Client: The target is a bacterial thioredoxin-dependent peroxiredoxin, an enzyme that reduces peroxides. Its sequence: MTLSVGDPAPDFTLPGTDGTPEGTRDYALNGFRGGPVVLVFYPGDNTPVCTRQLTTYTTEADQFADVGAQVLAISPQDVPSHQDFADKQGGFAFPLLADTDKAVGESYGVLGPIGFYRRSVFVVDGDGVVRYAHRAVAGLTFRPTNEIVDAVRSIG

My starting design is a 64-residue minibinder: SRRERLERLKRMIRRLARLAMRRLREMKRNGVDEEVVNVLFEILIFILELAEAIIEELEEEEEQ

Predicted structure:
């Protein structure tokens, strides 16, 4: 069954990093109850489109903050890879989570051909319910910040 | 049938993608510039996704 708007978001706990020792820890989705969460599934660290996507969201982080949204970016690469990626880009405004066995990607239905992540964005509300879902057919472009923020504003 | 030929094409494309990914991993192990490998990786994923989307569109147009 495909995860859709109105469904409970599959729960998870993943190791991740925000680039600091304090922010290098496990992140549980249910630890963010009470406010909206933006889940950004991306195919790979250090690739051009993923880099532009995450740096754009970082540059525009005030827009997510204005609507109280916590961004979590997720890919199959491990925490050391995520730390290297963040270091190379001067830091991201949100943690990068490691789904190394791809179980979370599977549960969100974002695994594409030969098991790579489709570039995807979900908005999960403060009660853990999916309110927006976009899975790219072909991932050369990414959802602009204002589209995601508009989806958060539409929670109501 | 056309559907059977499209399914074989999809399998062939996936096989070629796996071979290409193996080659990219070899290039990385052999010291090829990481930036080049990362660009090629992203291009390969995009091409695979696009090819499968086109084939699936053609499958949906199959006469009944």
């Amino acid at each position: 069954m495909t995860l859709s708007v109105g469904d409970p978001a599959p729960d998870f706990t993943l190791p991740g990093t925000d680039g600091t020792p304090e922010g290098t820890r496990d992140y549980a989705l249910n630890g963010f109850r009470g406010g909206p969460v933006v889940l950004v599934f991306y195919p790979g660290d250090n690739t051009p489109v993923c880099t532009r996507q995450l740096t754009t969201y970082t540059t525009e982080a005030d827009q997510f903050a204005d609507v109280g949204a916590q961004v979590l970016a997720i890919s199959p690469q491990d925490v050391p890879s995520h730390q290297d990626f963040a270091d190379k880009q001067g830091g991201f405004a949100f943690p990068l989570l490691a789904d190394t066995d791809k179980a979370v990607g599977e549960s969100y239905g974002v695994l594409g051909p030969i098991g790579f992540y489709r570039r995807s964005v979900f908005v999960v509300d403060g009660d853990g319910v999916v309110r927006y879902a976009h899975r790219a057919v072909a991932g050369l472009t990414f959802r602009p910040t204002n589209e995601i923020v508009d989806a958060v504003r539409s929670i109501g | 049938s056309r559907r059977e030929r499209l399914e074989r094409l999809k399998r062939m494309i996936r096989r070629l993608a796996r071979l290409a990914m193996r080659r990219l991993r070899e290039m990385k192990r052999n010291g090829v510039d990481e930036e080049v490998v990362n660009v090629l990786f992203e291009i390969l994923i995009f091409i695979l996704e696009l090819a499968e989307a086109i084939i699936e569109e053609l499958e949906e147009e199959e006469e009944q």

Where does it sit?

Consultant: Its two helices face the target's loop-to-helix stretch from P43 to C50, a loop from P113 to R119, and another around A138 and L140. Every structure and outcome here is computed rather than measured.

Client: The first mutant has E42->K and L48->Y. Binder E42 hydrogen-bonds to target T47 and the V49 and C50 backbone, and forms a salt bridge with R119; binder L48 rests on target P113 and I114. What is the impact on binding strength?

Consultant: Predicted binding strength drops sharply, and no reliable pose emerges. Lysine probably suits this spot poorly, bringing positive charge toward target R119, though the edits are not separated. The start remains the running best.

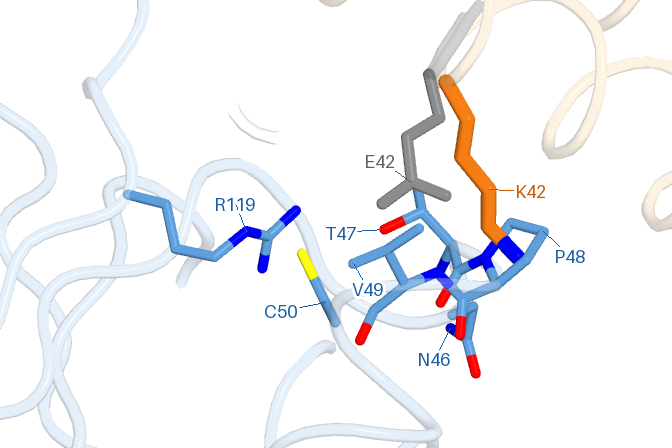
E42->K overlaid on the earlier pose near target T47, V49, C50 and R119, with old side chains gray, new ones orange and target residues blue. In every panel, a dashed line is a polar contact in that particular model; the text goes by what most predictions agree on, which may be fewer bonds.

Client: Rate R14->M with F46->L. Binder R14 lies against target I114, and binder F46 against target A138 and L140.

Consultant: The pair hurts badly in the prediction, leaving no trustworthy placement. Leucine may cover that nonpolar patch less well than a ring, but either edit could be responsible.

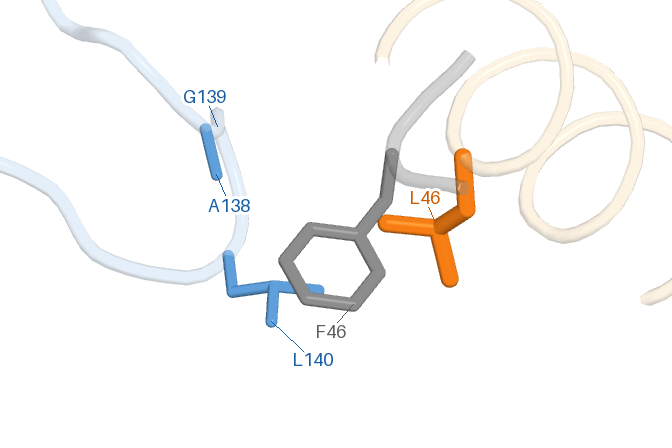
F46->L beside target A138, G139 and L140.

Client: Does a mutant with I45->L and L58->M gain or lose affinity? Binder I45 touches target F116, while binder L58 has no lasting contact.

Consultant: It gains predicted affinity and becomes the running best, so both edits carry forward. L45 reaches target P43 as well as F116, and M58 stays off the interface. Binder E34 also no longer sits close to the like-charged target D84. Leucine's branching plausibly fits the hydrophobic surface better, though its share is not isolated.

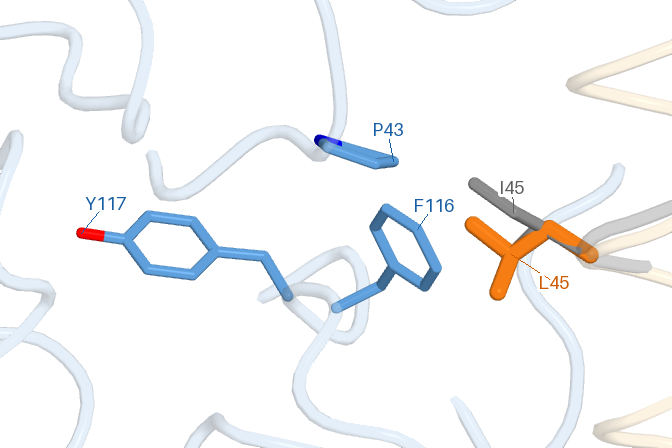
I45->L among target P43, F116 and Y117.

Client: Are M21->F and E42->G harmful or helpful to the complex? Binder M21 leans on target F116, and E42 holds its polar network around target T47 and R119.

Consultant: Very harmful, as modelled. F21 still meets target F116, but G42 only grazes T47 and P48. The binder shifts, and its N38 loses a hydrogen bond to the target N46 backbone. Removing the carboxylate likely removes an anchor.

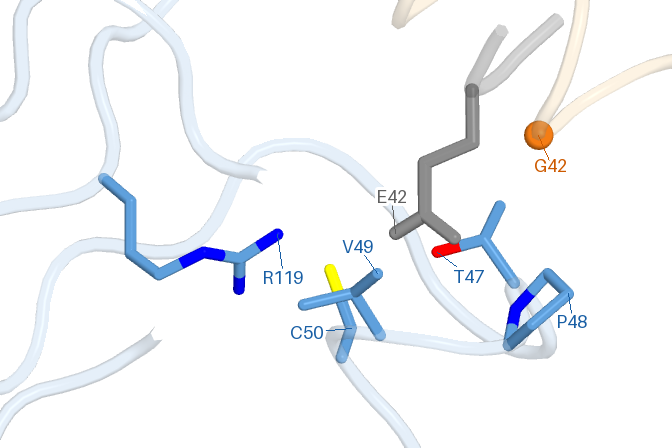
E42->G near target T47, V49, C50 and R119.

Client: Is complex formation favoured or disfavoured by F46->Y with E52->P? Binder F46 covers target A138 and L140, and binder E52 touches target P113.

Consultant: Strongly disfavoured in the prediction, with no dependable pose. Proline may disrupt the second helix, and tyrosine's hydroxyl may be unwelcome on a nonpolar patch.

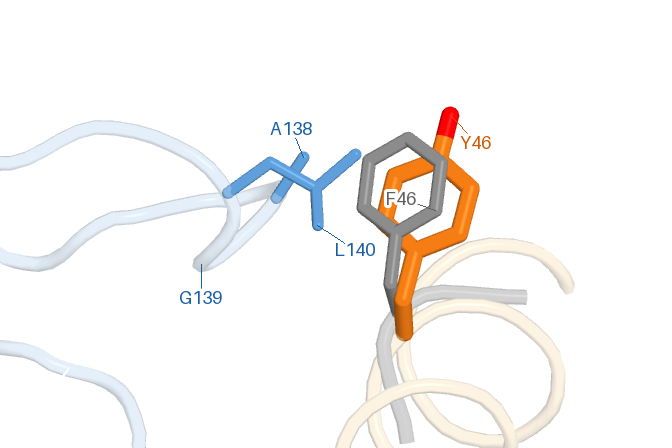
F46->Y next to target A138, G139 and L140.

Client: Is the effect of R14->S and V39->Q on affinity positive, negative or null? Binder R14 contacts target I114, and binder V39 contacts target P48.

Consultant: The expected effect is strongly negative, and the binder finds no convincing position. Serine is short and glutamine polar, so both may give up nonpolar contact.

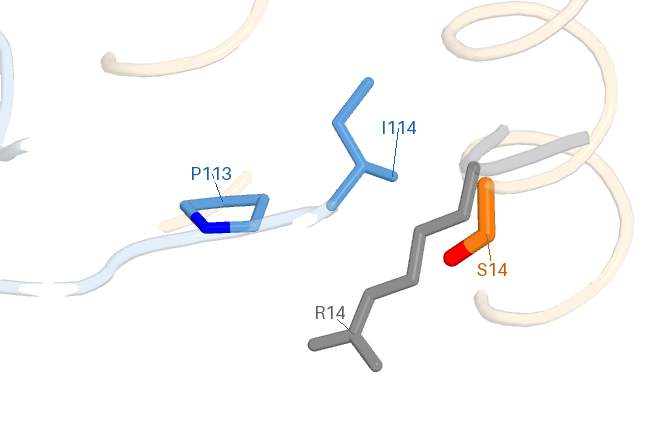
R14->S overlaid on the earlier pose by target P113 and I114.

Client: How do E34->I and V39->I affect binding strength? In the running best, binder E34 just brushes target K88, and V39 sits on target P48.

Consultant: Predicted binding strength falls steeply. I34 still only brushes K88, I39 loses steady contact, and the binder moves, taking its M21 off target F116. Position 39 may have little spare room, but the contacts do not settle the cause.

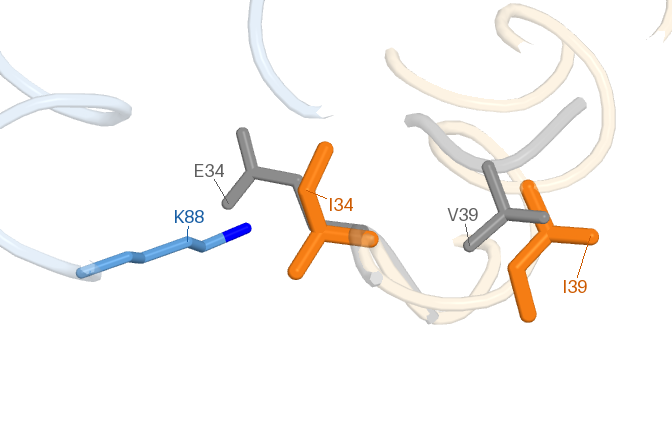
E34->I and V39->I with target K88, the old binder overlaid on the new pose.

Client: How would you rate L48->Y with E52->M? Binder L48 touches target P113 and I114, and E52 touches P113.

Consultant: Roughly neutral by prediction, so the running best stands. Y48 keeps only I114 and M52 has no steady contact, while binder R18 gains a hydrogen bond to the target P113 backbone, perhaps compensating. Tyrosine being tolerated here points toward E42->K as the problem in the first mutant.

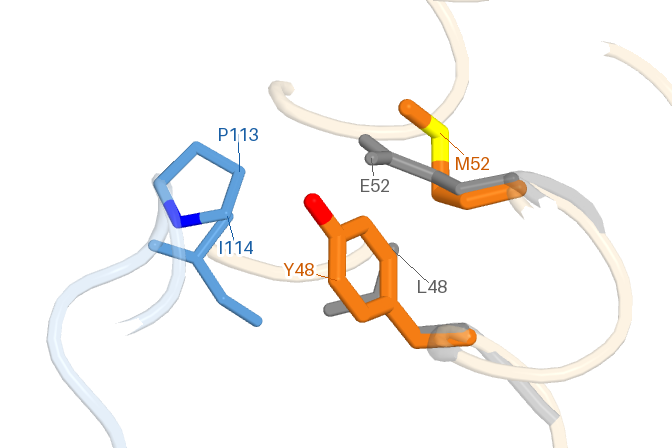
L48->Y and E52->M alongside target P113 and I114.

Client: Do L45->N and F46->L gain or lose affinity? Binder L45 lies on target P43 and F116, and F46 on target A138 and L140.

Consultant: They lose a great deal of predicted affinity. The pose changes, N45 meets target T47 instead, and L46 scarcely reaches L140. A polar amide and a smaller side chain probably leave both hydrophobic patches poorly covered.

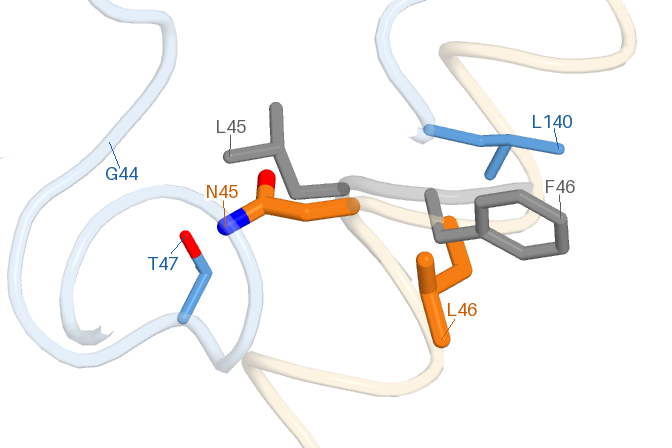
L45->N and F46->L near target G44, T47 and L140, the old binder overlaid on the new pose.

Client: Are E49->N and E52->H harmful or helpful? Binder E49 touches target A138 and hydrogen-bonds to the G139 backbone; E52 touches target P113.

Consultant: Helpful, as computed, and both edits join the running best. H52 keeps the P113 contact, while N49 only skims target P113, V137 and A138. Histidine's ring may suit proline, or shedding two negative charges may help, but the contacts do not explain a gain that comes despite a lost hydrogen bond.

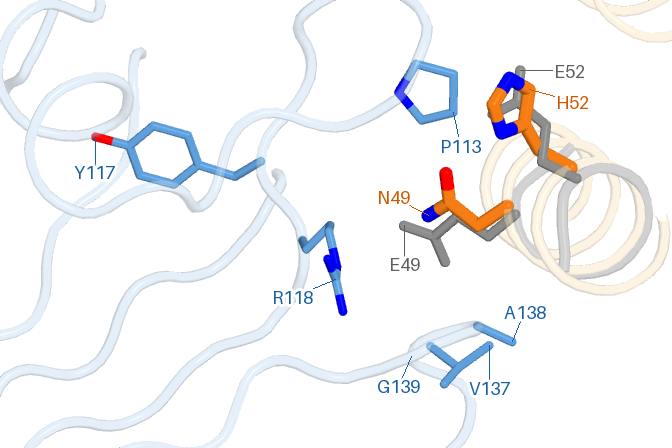
E49->N and E52->H near target P113, V137, A138 and G139.

Client: Do A17->G and L48->V favour or disfavour complex formation? Binder A17 hardly meets target I114, and L48 rests on target P113 and I114.

Consultant: Formation is predicted to be favoured, and this becomes the running best with both edits kept. G17 remains marginal and V48 touches only I114, but binder M21 now reaches target I114 and binder F41 reaches target P43. Smaller side chains may let their neighbours settle closer.

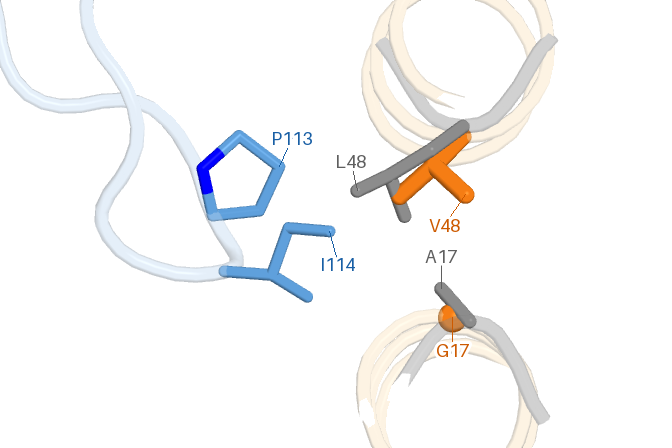
L48->V and A17->G beside target P113 and I114.

Client: What is the effect on affinity of R2->M with E63->D? Neither binder residue has a steady partner on the target.

Consultant: About null in the prediction, so neither is kept. The replacements also make no lasting contact, probably because they lie at the chain ends, away from the interface.

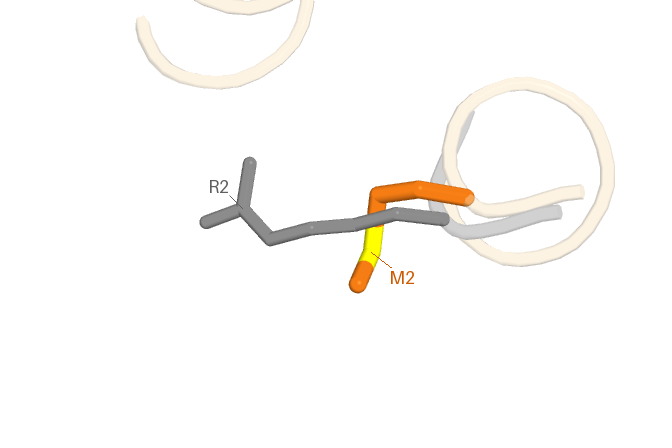
R2->M, with no target residue close enough to draw.

Client: What do N38->D and F46->R do to binding strength? Binder N38 touches target N46 and T47 and hydrogen-bonds to the N46 backbone; F46 covers target A138 and L140.

Consultant: Modelled binding strength decreases greatly. D38 keeps the packing but loses the hydrogen bond. R46 touches target L140 and bonds to the G139 backbone, yet puts positive charge near R119. Binder E42 also loses its hydrogen bonds to target T47 and C50. Repulsion and a disturbed polar network likely outweigh the gains, including a salt bridge from binder E34 to target K88.

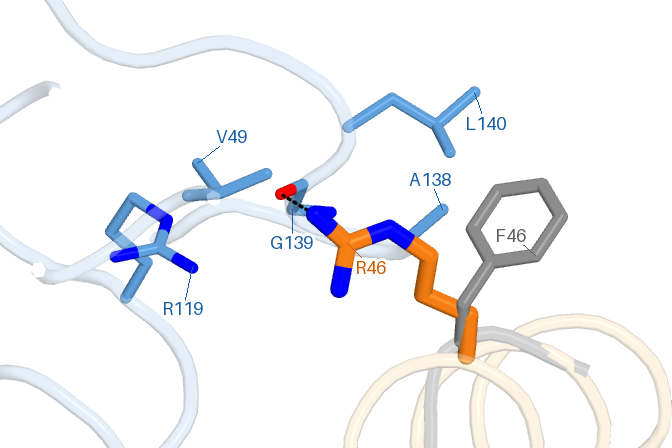
F46->R near target R119, A138, G139 and L140.

Client: Rate R14->L with L45->A. Binder R14 now lies on target P113 and I114, and L45 on target P43 and F116.

Consultant: They hurt predicted binding. L14 keeps both contacts, but A45 loses P43. Binder M21 also leaves target I114, and binder F41 leaves target T47. Alanine is probably too small to fill the space leucine occupies.

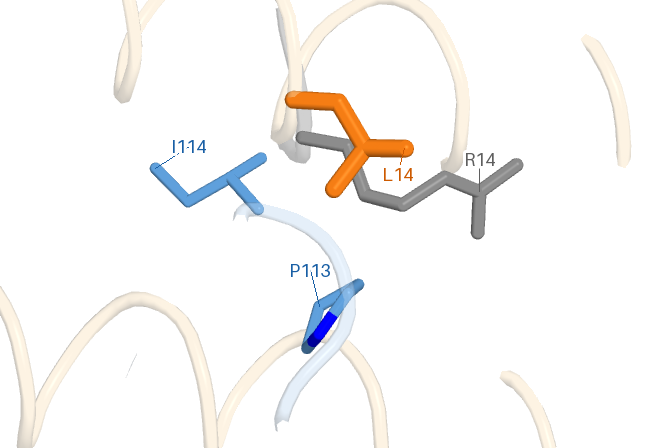
R14->L against target P113 and I114.

Client: Is affinity gained or lost with F41->E and E42->Q? Binder F41 nestles among target P43, T47 and F116, and E42 bonds to target T47, V49, C50 and R119.

Consultant: Much of the predicted affinity is lost. E41 makes no steady contact. Q42 still touches target P48 and bonds to the V49 backbone, but loses the salt bridge and other hydrogen bonds. The site seems to need the ring, the negative charge, or both.

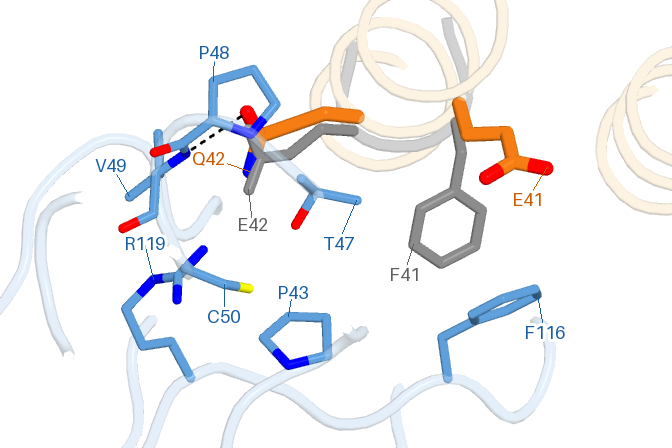
E42->Q and F41->E among target P43, T47, V49, F116 and R119.

Client: Are F41->A and E42->K harmful or helpful? They replace that same binder ring on target P43, T47 and F116, and the carboxylate paired with target R119.

Consultant: Severely harmful in the prediction, with no credible pose. Alanine presumably leaves a gap, while lysine reverses the charge facing R119.

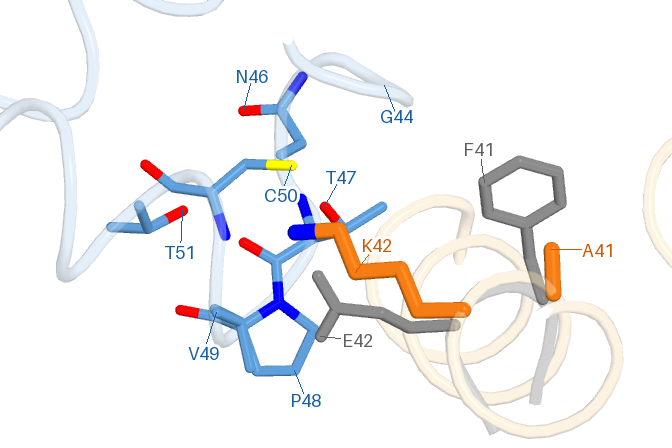
E42->K and F41->A overlaid on the earlier pose near target N46, T47, V49 and C50.

Client: Do N38->S and F41->Y favour or disfavour the complex? Binder N38 bonds to the target N46 backbone, and F41 contacts target P43, T47 and F116.

Consultant: They disfavour the modelled complex. Y41 keeps those contacts and adds a hydrogen bond to the target P43 backbone. S38 still touches target N46 and T47 but loses its hydrogen bond. That loss, or the cost of burying a hydroxyl, may explain the decline.

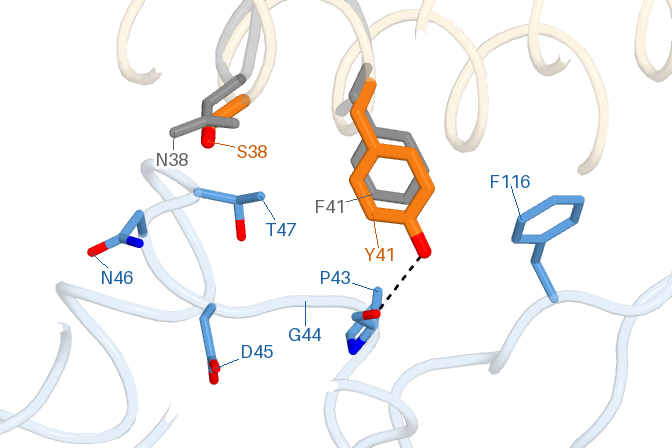
F41->Y and N38->S near target P43, N46, T47 and F116.

Client: Which design is best overall?

Consultant: The one carrying A17->G, I45->L, L48->V, E49->N, E52->H and L58->M. It is predicted to bind far better than the start, with a confidently modelled interface. Its sequence: SRRERLERLKRMIRRLGRLAMRRLREMKRNGVDEEVVNVLFEILLFIVNLAHAIIEEMEEEEEQ

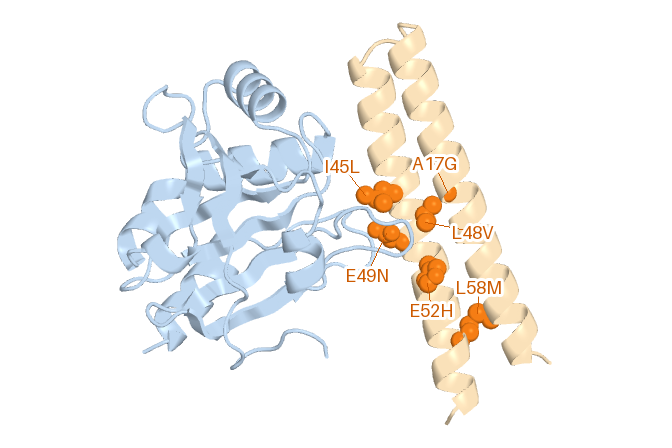
The whole final complex, with the target pale blue, the binder pale orange and side chains that differ from the start as orange spheres.

Client: What does this target want from a binder?

Consultant: Since the edits come in pairs, individual preferences are inferences. The predictions favour glutamate at binder position 42, bonding to target T47, V49, C50 and R119, with asparagine at 38 bonding to the N46 backbone.

Around that anchor they favour nonpolar packing: binder F41 and L45 on target P43 and F116, F46 on A138 and L140, and V39 on P48. Binder R14, R18, M21, V48 and H52 cover the target loop bearing P113, I114 and F116, where small residues at binder 17 and 48 do well together.

They argue against removing the negative charge at binder 42, putting positive charge near target R119, replacing either phenylalanine, making binder 45 small or polar, and placing proline within the second helix.